Mutating a nanobody against ribonuclease VapC

The target is ribonuclease VapC from Prosthecobacter: MVLADTNVWVDFLKGKNSDQRLGQMLWAGEIVTHWIVIGELAVGGLANRGQFLSDLRELERVEAATERESLVLIENRKLYGRGIRWNDVQLLASCLIHHVPLWTHDRRLHDAAMELGCAWQG

The starting nanobody, numbered sequentially along its chain: QVQLVESGGGLVQAGGSLRLSCVVSGSTLSNYMMGWYRQAPGKQRELVAAILMSDSTYYVDSVKGRFTISKDNAKKTVYLQMNSLKPEDTADYFCNLKELRHPSDQVWGQGTQVTVSS

The two are predicted to dock like this:
């Protein structure tokens, strides 16, 4: 089970994903979602919006880390000043607590996930 | 109970075309992913094409540009248009349906044989 970050979903929805890996993993039931990823997609320009959001809500979710857990992670692992956003930290914290690999197309977030031992490596 | 019935298989010469159909009964197509698998003799079953979330499509590289998956929600039917057929496309073709909520609870059709002669 792998948590796909918002940018992975955006690249999938644009079509023409050369490796088609998200599609293969969706078909295999290997993708989980997160309320932050759902929210970030929901504020975007979505084609077939009603059906897409309904489909996202059917997927298994990673339980979100609390505010406190996320703030503790920033301090203990020195995640500040690196271009890592608050929403990204919440994904990292959720993935660490629940032992779920994080898949992202953002190099900075991927490097942080590698350091923490929760990066999905393909 | 959801049931899948395939049709449209047969014998065709290389370079020819076939259109497979999969009729779904007992449900609508919404909230499902639909796919076509194939299995050649002595080989493992492989996913060939799928209609995924938000009607996005997937194709295995060996059929990309030659095969097209589509659906008709009103007829509750999924199609596989197979063009430029090659002898290596010879297989039993199976329709498969998966719920997003319960992807392990999949439904299979009985299969339809496609034979491509050289």
């Amino acid at each position: 089970m792998v948590l796909a970050d918002t940018n992975v979903w955006v690249d999938f929805l644009k079509g023409k994903n050369s490796d088609q890996r998200l599609g293969q993993m969706l078909w295999a039931g290997e993708i989980v979602t997160h309320w932050i990823v759902i929210g970030e997609l929901a504020v975007g320009g979505l084609a077939n919006r009603g059906q897409f959001l309904s489909d996202l809500r059917e997927l298994e979710r990673v339980e979100a880390a609390t505010e406190r857990e996320s703030l503790v992670l920033i301090e203990n692992r020195k995640l500040y000043g690196r271009g890592i956003r608050w929403n990204d930290v919440q994904l990292l914290a959720s993935c660490l607590i629940h032992h779920v690999p994080l898949w992202t197309h953002d190099r900075r977030l991927h490097d942080a996930a590698m350091e923490l031992g929760c990066a999905w490596q393909g | 109970q959801v049931q899948l019935v395939e049709s449209g298989g047969g014998l065709v010469q290389a370079g020819g075309s076939l259109r497979l159909s999969c009729v779904v009964s007992g449900s609508t197509l919404s909230n499902y992913m639909m796919g076509w698998y194939r299995q050649a003799p002595g080989k493992q079953r492989e996913l060939v094409a799928a209609i995924l979330m938000s009607d996005s499509t997937y194709y295995v590289d060996s059929v990309k540009g030659r095969f097209t998956i589509s659906k008709d929600n009103a007829k509750k039917t999924v199609y596989l248009q197979m063009n430029s057929l090659k002898p290596e496309d010879t297989a039993d073709y199976f329709c498969n349906l998966k719920e997003l909520r319960h992807p392990s609870d999949q439904v299979w059709g009985q299969g339809t044989q496609v034979t491509v002669s050289s």

All structures and binding outcomes here come from computation, and none has been measured.

Is binding enhanced by mutating the binder's tyrosine 58 to leucine and lysine 98 to tyrosine? Tyr58, in CDR2, lies against target Gln20 and hydrogen-bonds to Gln24, while Lys98, in CDR3, rests on target Trp27 and hydrogen-bonds to its backbone.

Prediction: No, it is greatly diminished, so the starting design remains the parent, the best design so far. No reliable complex emerges. Leucine cannot form Tyr58's hydrogen bond, but either mutation could be responsible.

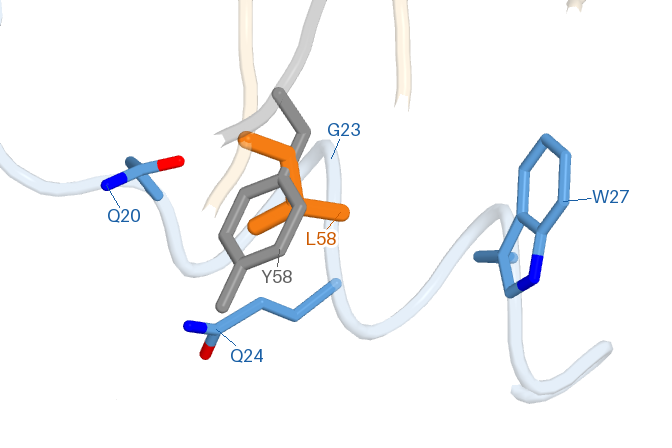
Tyrosine 58 to leucine near target Gln20 and Gln24, with the old side chain gray, the new one orange and target residues blue. Dashes in these pictures mark polar contacts in a single prediction; the text counts only contacts that most of the models share.

Is aspartate 55 to glutamate with arginine 101 to tyrosine a gain, a loss or neutral? The binder's Asp55 grazes target Asn48, and Arg101 in CDR3 forms a salt bridge with target Glu58.

Prediction: A large loss. The binding pose becomes uncertain. Tyrosine lacks the charge for that salt bridge, a plausible cost, though the glutamate may contribute.

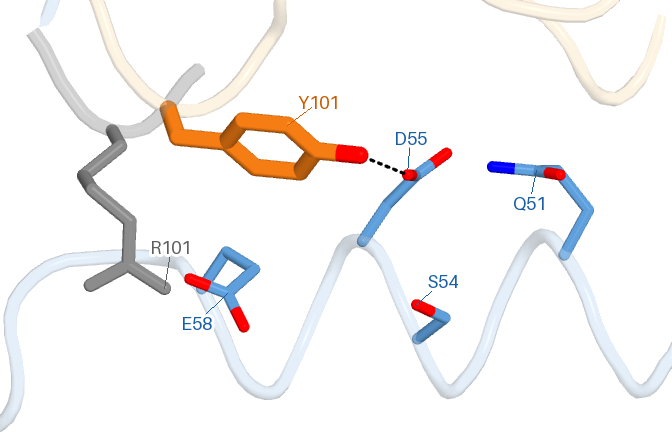
Arginine 101 to tyrosine near target Asp55 and Glu58.

Should aspartate 55 to histidine with asparagine 96 to phenylalanine be considered a gain-of-binding variant? The binder's Asp55 only brushes target Asn48, whereas Asn96 in CDR3 sits against target Trp27.

Prediction: No, it loses binding heavily. The nanobody cannot be placed with confidence. Phenylalanine may crowd Trp27, although the histidine cannot be ruled out.

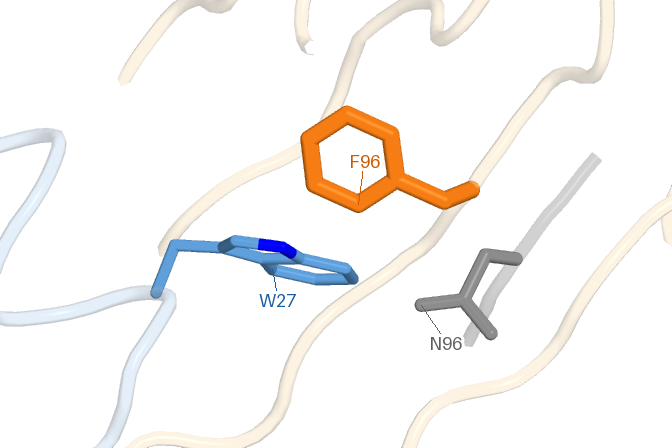
Asparagine 96 to phenylalanine beside target Trp27.

Is the effect of serine 54 to alanine enhancing, neutral or detrimental? This CDR2 serine touches target Phe52.

Prediction: Enhancing, and the variant becomes the parent. Ala54 keeps the contact, while binder Asn31 loses a hydrogen bond to target Gln51. Shedding a polar hydroxyl beside an aromatic ring may explain the gain.

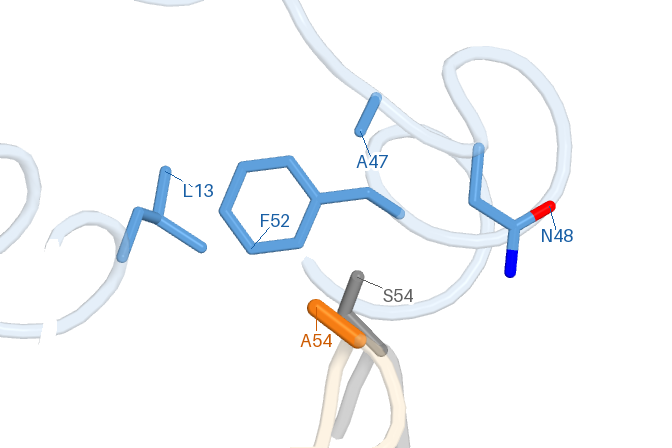
Serine 54 to alanine near target Asn48 and Phe52.

Does asparagine 96 to glycine with lysine 98 to arginine retain, exceed or fall short of the parent's binding? Both original residues contact target Trp27, and Lys98 hydrogen-bonds to its backbone.

Prediction: It falls short. Arg98 preserves the bond, but Gly96 scarcely reaches Trp27. Binder Ala54 gains backbone bonds to target Asn48 and Asp55, while binder Tyr59 loses one to target Gln20. Thinner packing around the tryptophan is a possible cause.

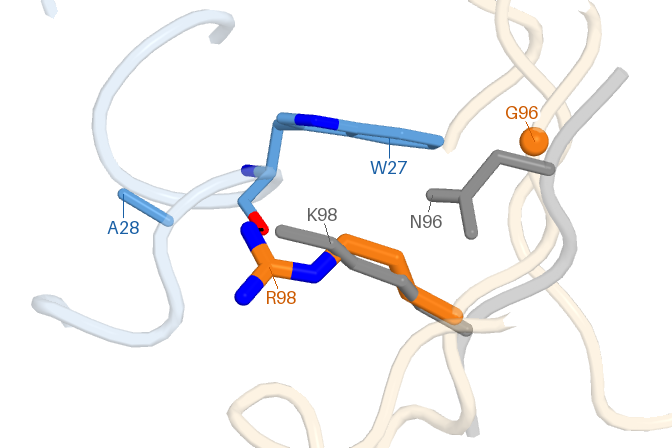
Asparagine 96 to glycine and lysine 98 to arginine near target Trp27 and Ala28.

Would you kindly say whether methionine 53 to leucine with leucine 100 to isoleucine binds more tightly or more loosely? Met53 in CDR2 reaches target Trp9, Leu26, Phe52, Asp55, Leu56 and Leu59, and Leu100 in CDR3 meets target Asp55 and Leu59.

Prediction: More tightly, making this the new parent. Leu53 keeps only Trp9, Asp55 and Leu59, Ile100 adds target Glu58, and binder Ala54 gains a backbone bond to target Asp55. Branched side chains may fit this largely hydrophobic patch better, but neither mutation can be credited alone.

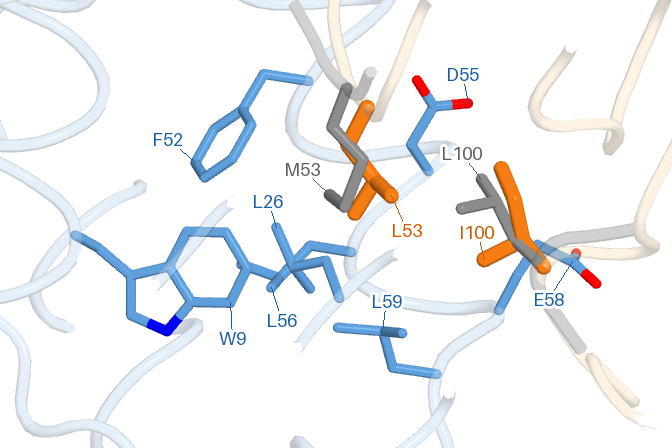
Methionine 53 to leucine and leucine 100 to isoleucine among target Trp9, Asp55, Glu58 and Leu59.

Is binding enhanced by serine 56 to valine? Ser56 in CDR2 leans on target Phe12.

Prediction: No, it is essentially unaltered, and the parent stays. Valine touches the same ring, so extra hydrophobicity here seems to add little.

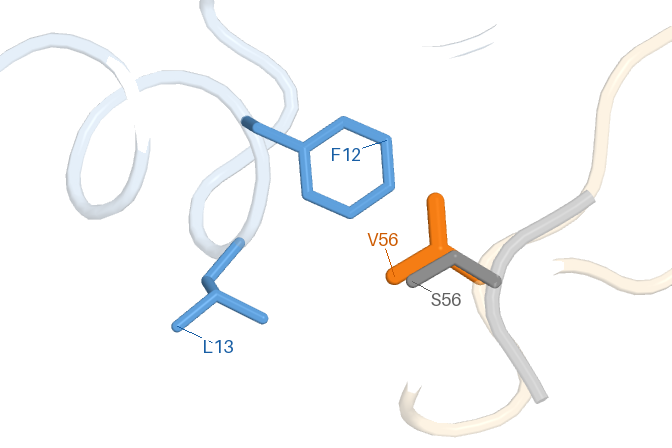
Serine 56 to valine beside target Phe12 and Leu13.

Does histidine 102 to asparagine count as a gain, a loss or neutral? This CDR3 histidine has no lasting contact with the target.

Prediction: Neutral, so it is not kept. Asparagine makes no lasting contact either, which probably explains the indifference.

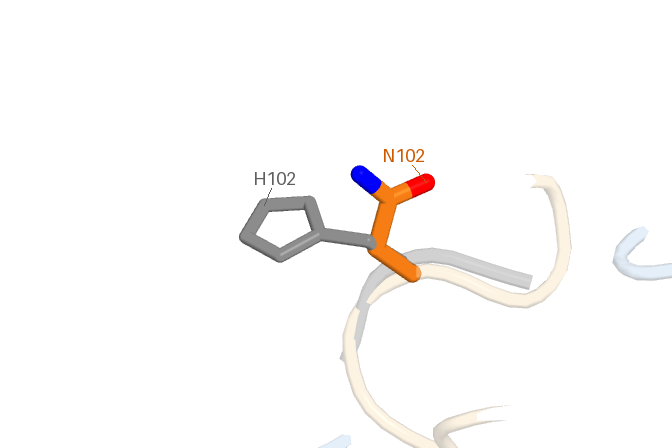
Histidine 102 to asparagine, with no target residue near enough to draw.

Is methionine 34 to leucine with serine 56 to valine a gain-of-binding variant? Met34 in CDR1 skims target Trp27, and Ser56 contacts target Phe12.

Prediction: No, binding is neutral, and the parent stands. Both contacts persist. Since valine alone was neutral, the leucine appears to matter little too.

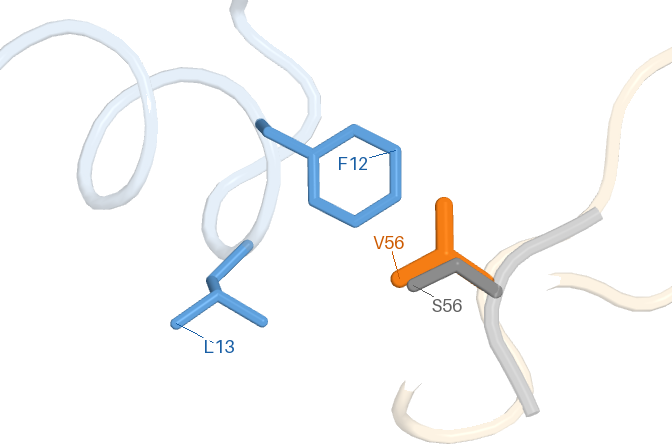
Serine 56 to valine next to target Phe12 and Leu13.

How should glycine 35 to leucine with lysine 98 to tyrosine be classified: enhancing, neutral or detrimental? Gly35 in CDR1 lies just within reach of target Trp27, whose backbone accepts Lys98's hydrogen bond.

Prediction: Strongly detrimental. No dependable pose is found. Both replacements are bulkier and may crowd the tryptophan. Tyr98 has now appeared in two severe losses, though never alone.

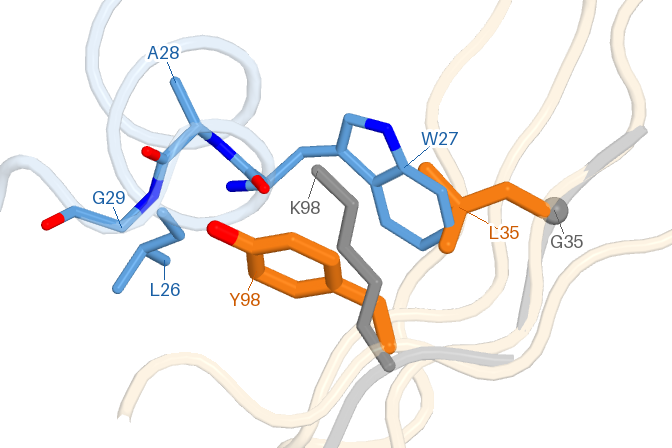
Glycine 35 to leucine and lysine 98 to tyrosine, overlaid on the parent's pose near target Trp27.

Does methionine 33 to leucine with tyrosine 59 to serine match, exceed or fall short of the parent? Met33 in CDR1 spans target Leu26 and Trp27, and the backbone of Tyr59 in CDR2 hydrogen-bonds to target Gln20.

Prediction: It falls short. Leu33 reaches only Trp27, and Ser59 has no steady contact. Binder Leu53 picks up target Leu26 and Phe52, but Ala54's bond to target Asp55 disappears. Methionine's reach may matter, as may tyrosine's positioning of the backbone.

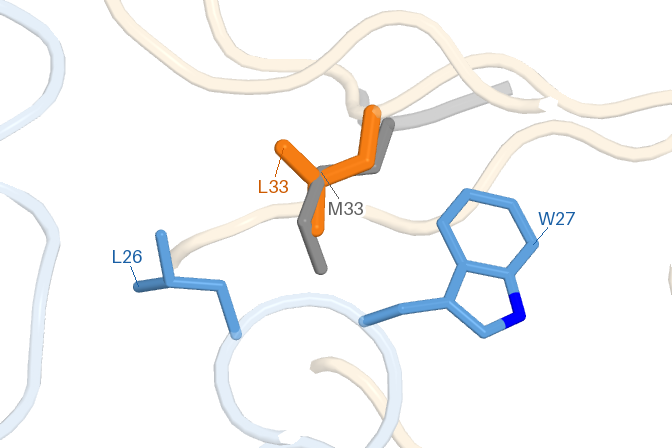
Methionine 33 to leucine beside target Leu26 and Trp27.

Could you tell me whether lysine 98 to serine, by itself, binds more tightly or more loosely? The lysine both presses on target Trp27 and bonds to its backbone.

Prediction: More loosely, unfortunately. Serine still touches Trp27 but loses the hydrogen bond, and binder Ala54 loses its bond to target Asp55. Serine is probably too short to reach the backbone carbonyl.

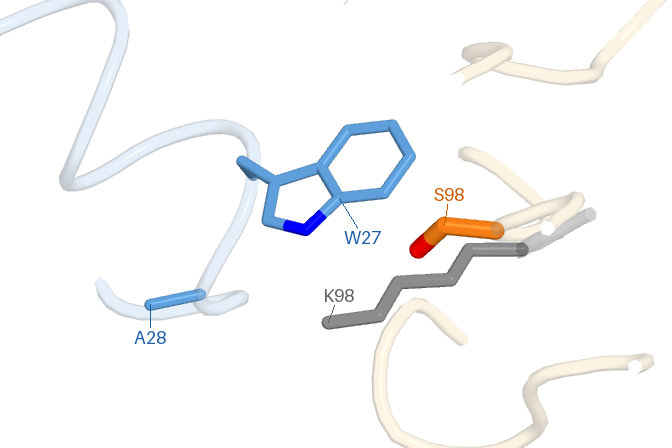
Lysine 98 to serine near target Trp27 and Ala28.

Is binding enhanced by tyrosine 32 to lysine with proline 103 to alanine? Tyr32 in CDR1 has no steady target contact, and Pro103 in CDR3 rests on target Gly29.

Prediction: Yes, enhanced, and both mutations enter the parent. Lys32 makes no steady contact, and Ala103 only grazes target Trp27, Ala28 and Gly29. Elsewhere, binder Asn31 gains hydrogen bonds to target Ser54 and Asp55, and Leu53 regains target Leu26. The benefit may be indirect, through loops settling differently.

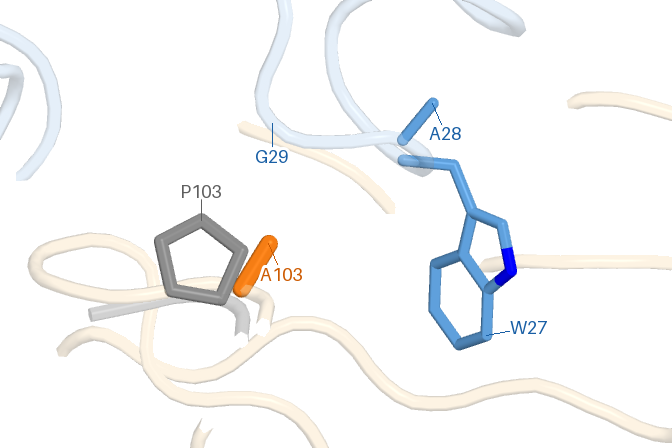
Proline 103 to alanine near target Trp27, Ala28 and Gly29.

Which label fits tyrosine 58 to threonine with alanine 103 to tryptophan: gain, loss or neutral? Tyr58 covers target Gln20 and Gln24, bonding to the latter, while Ala103 lightly touches target Trp27 through Gly29.

Prediction: Loss, and a large one. Trp103 settles against Ala28 and Gly29, but Thr58 hardly reaches either glutamine, and binder Tyr59 loses its bond to Gln20. Both variants replacing Tyr58 fare badly, suggesting its long ring and hydroxyl matter, though neither isolates it.

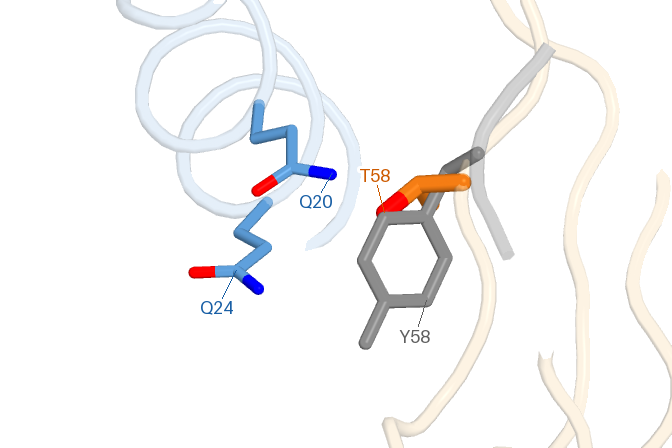
Tyrosine 58 to threonine near target Gln20 and Gln24.

Should alanine 54 to glycine with glutamate 99 to aspartate count as gaining binding? Ala54 touches target Phe52 and bonds through its backbone to target Asp55, while Glu99 in CDR3 has no stable contact.

Prediction: No, binding is neutral, so the parent is kept. Gly54 gives up Phe52 but adds a backbone bond to target Asn48, and Asp99 remains uninvolved. Binder Leu53 trades target Trp9 for Phe52, and binder Asp55 bonds to Asn48. These changes may cancel.

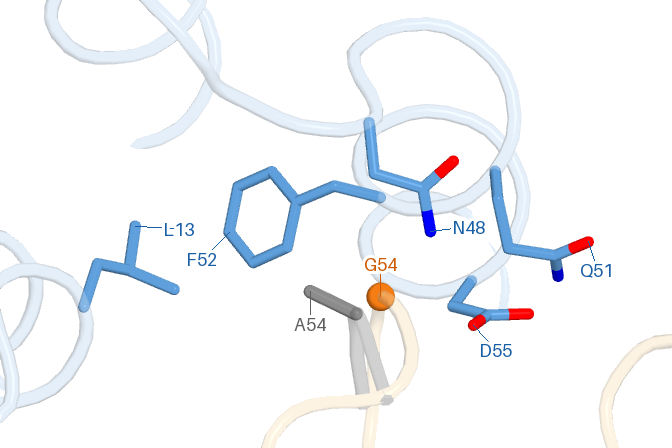
Alanine 54 to glycine near target Asn48, Phe52 and Asp55.

Is leucine 52 to proline with serine 56 to glutamate enhancing, neutral or detrimental? Leu52 in CDR2 nestles among target Phe12, Gly23 and Trp27, and Ser56 also touches Phe12.

Prediction: Neutral, and neither is adopted. Pro52 exchanges Phe12 for target Leu26, while Glu56 contacts Phe12 and target Leu13. Binder residues 53 to 55 also gain contacts. Compact, nonpolar proline apparently can stand in for leucine, at least in this pairing.

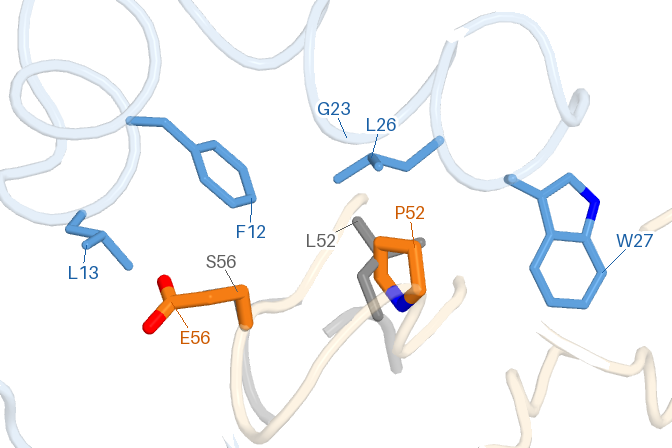
Leucine 52 to proline and serine 56 to glutamate near target Phe12, Leu13, Leu26 and Trp27.

Does leucine 52 to tyrosine with lysine 98 to leucine retain, exceed or fall short of the parent's binding? Leu52 meets target Phe12, Gly23 and Trp27, and Lys98 bonds to Trp27's backbone.

Prediction: It falls short. Tyr52 keeps the same neighbors, and Leu98 touches Trp27 but cannot make the bond. Binder Leu53, Ala54 and Tyr58 also lose contacts. The missing bond echoes the serine result, though the bulkier tyrosine may contribute.

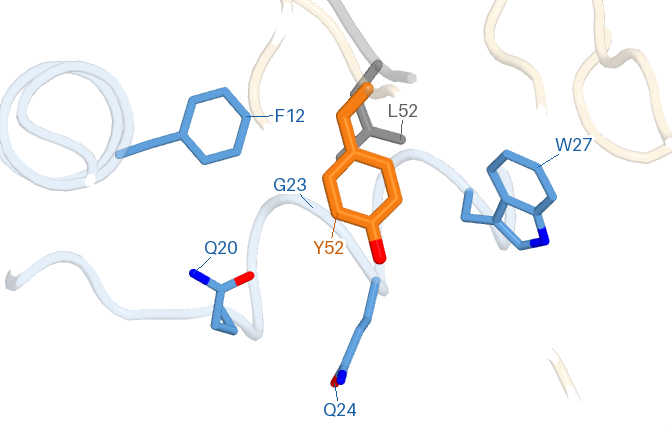
Leucine 52 to tyrosine among target Phe12, Gly23 and Trp27.

Would you kindly say whether aspartate 55 to threonine with lysine 98 to glycine binds more tightly or more loosely? The binder's Asp55 has no steady contact in this parent, while Lys98 lies along target Trp27 and bonds to it.

Prediction: Far more loosely. Thr55 just brushes target Asn48, and Gly98 loses the bond and nearly all contact with Trp27. Losing both probably costs more than losing the bond alone, though threonine's share is unknown.

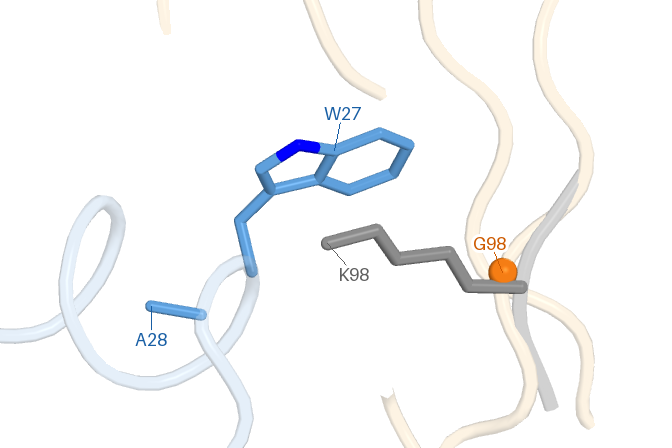
Lysine 98 to glycine near target Trp27 and Ala28.

Is binding enhanced by asparagine 31 to aspartate? Asn31 in CDR1 hydrogen-bonds to target Ser54 and Asp55 and touches target Glu58.

Prediction: No, diminished. Those bonds vanish, Asp31 sits close to target Asp55, and binder Leu53 loses target Leu26. Swapping a hydrogen-bond donor for a negative charge likely causes repulsion on this acidic helix.

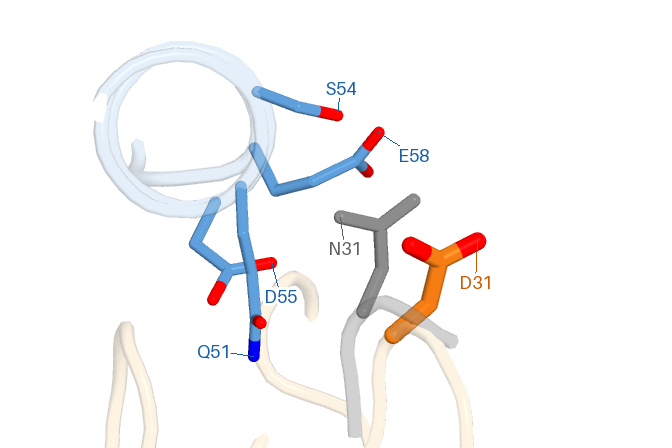
Asparagine 31 to aspartate near target Ser54, Asp55 and Glu58.

The best design overall carries tyrosine 32 to lysine, methionine 53 to leucine, serine 54 to alanine, leucine 100 to isoleucine and proline 103 to alanine. It is predicted to bind far better than the start, with a confidently modelled interface.

Its sequence is: QVQLVESGGGLVQAGGSLRLSCVVSGSTLSNKMMGWYRQAPGKQRELVAAILLADSTYYVDSVKGRFTISKDNAKKTVYLQMNSLKPEDTADYFCNLKEIRHASDQVWGQGTQVTVSS

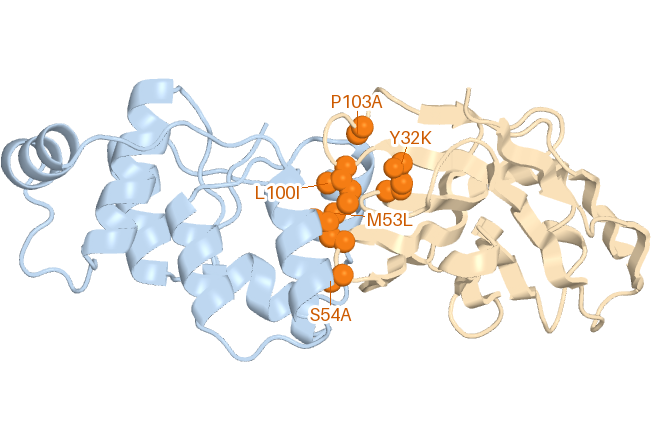
The whole final complex, with the target pale blue, the binder pale orange and side chains that differ from the start as orange spheres.

What does this target want from a binder? The predictions favor enclosing target Trp27 with binder Met33, Leu52, Asn96 and Lys98, together with Ala50 and the framework's Tyr37 and Leu47. Position 98 appears to need a long hydrogen-bond donor, and lysine fares best. Tyr58 and the backbone of Tyr59 engage the target's Gln24 and Gln20. Branched hydrophobic residues at 53 and 100 suit the patch around target Leu59, with a small residue lacking a hydroxyl at 54. The target's acidic Asp55 and Glu58 favor a neutral donor at binder position 31 and a positive charge at 101.

The predictions argue against a negative charge at 31 and a short side chain at 98. Less certainly, since these come from paired mutations, they disfavor replacing Tyr58 or Arg101 and adding bulk at 35, 96 or 98. Binder positions 34, 56, 99 and 102 appear tolerant of the changes tried.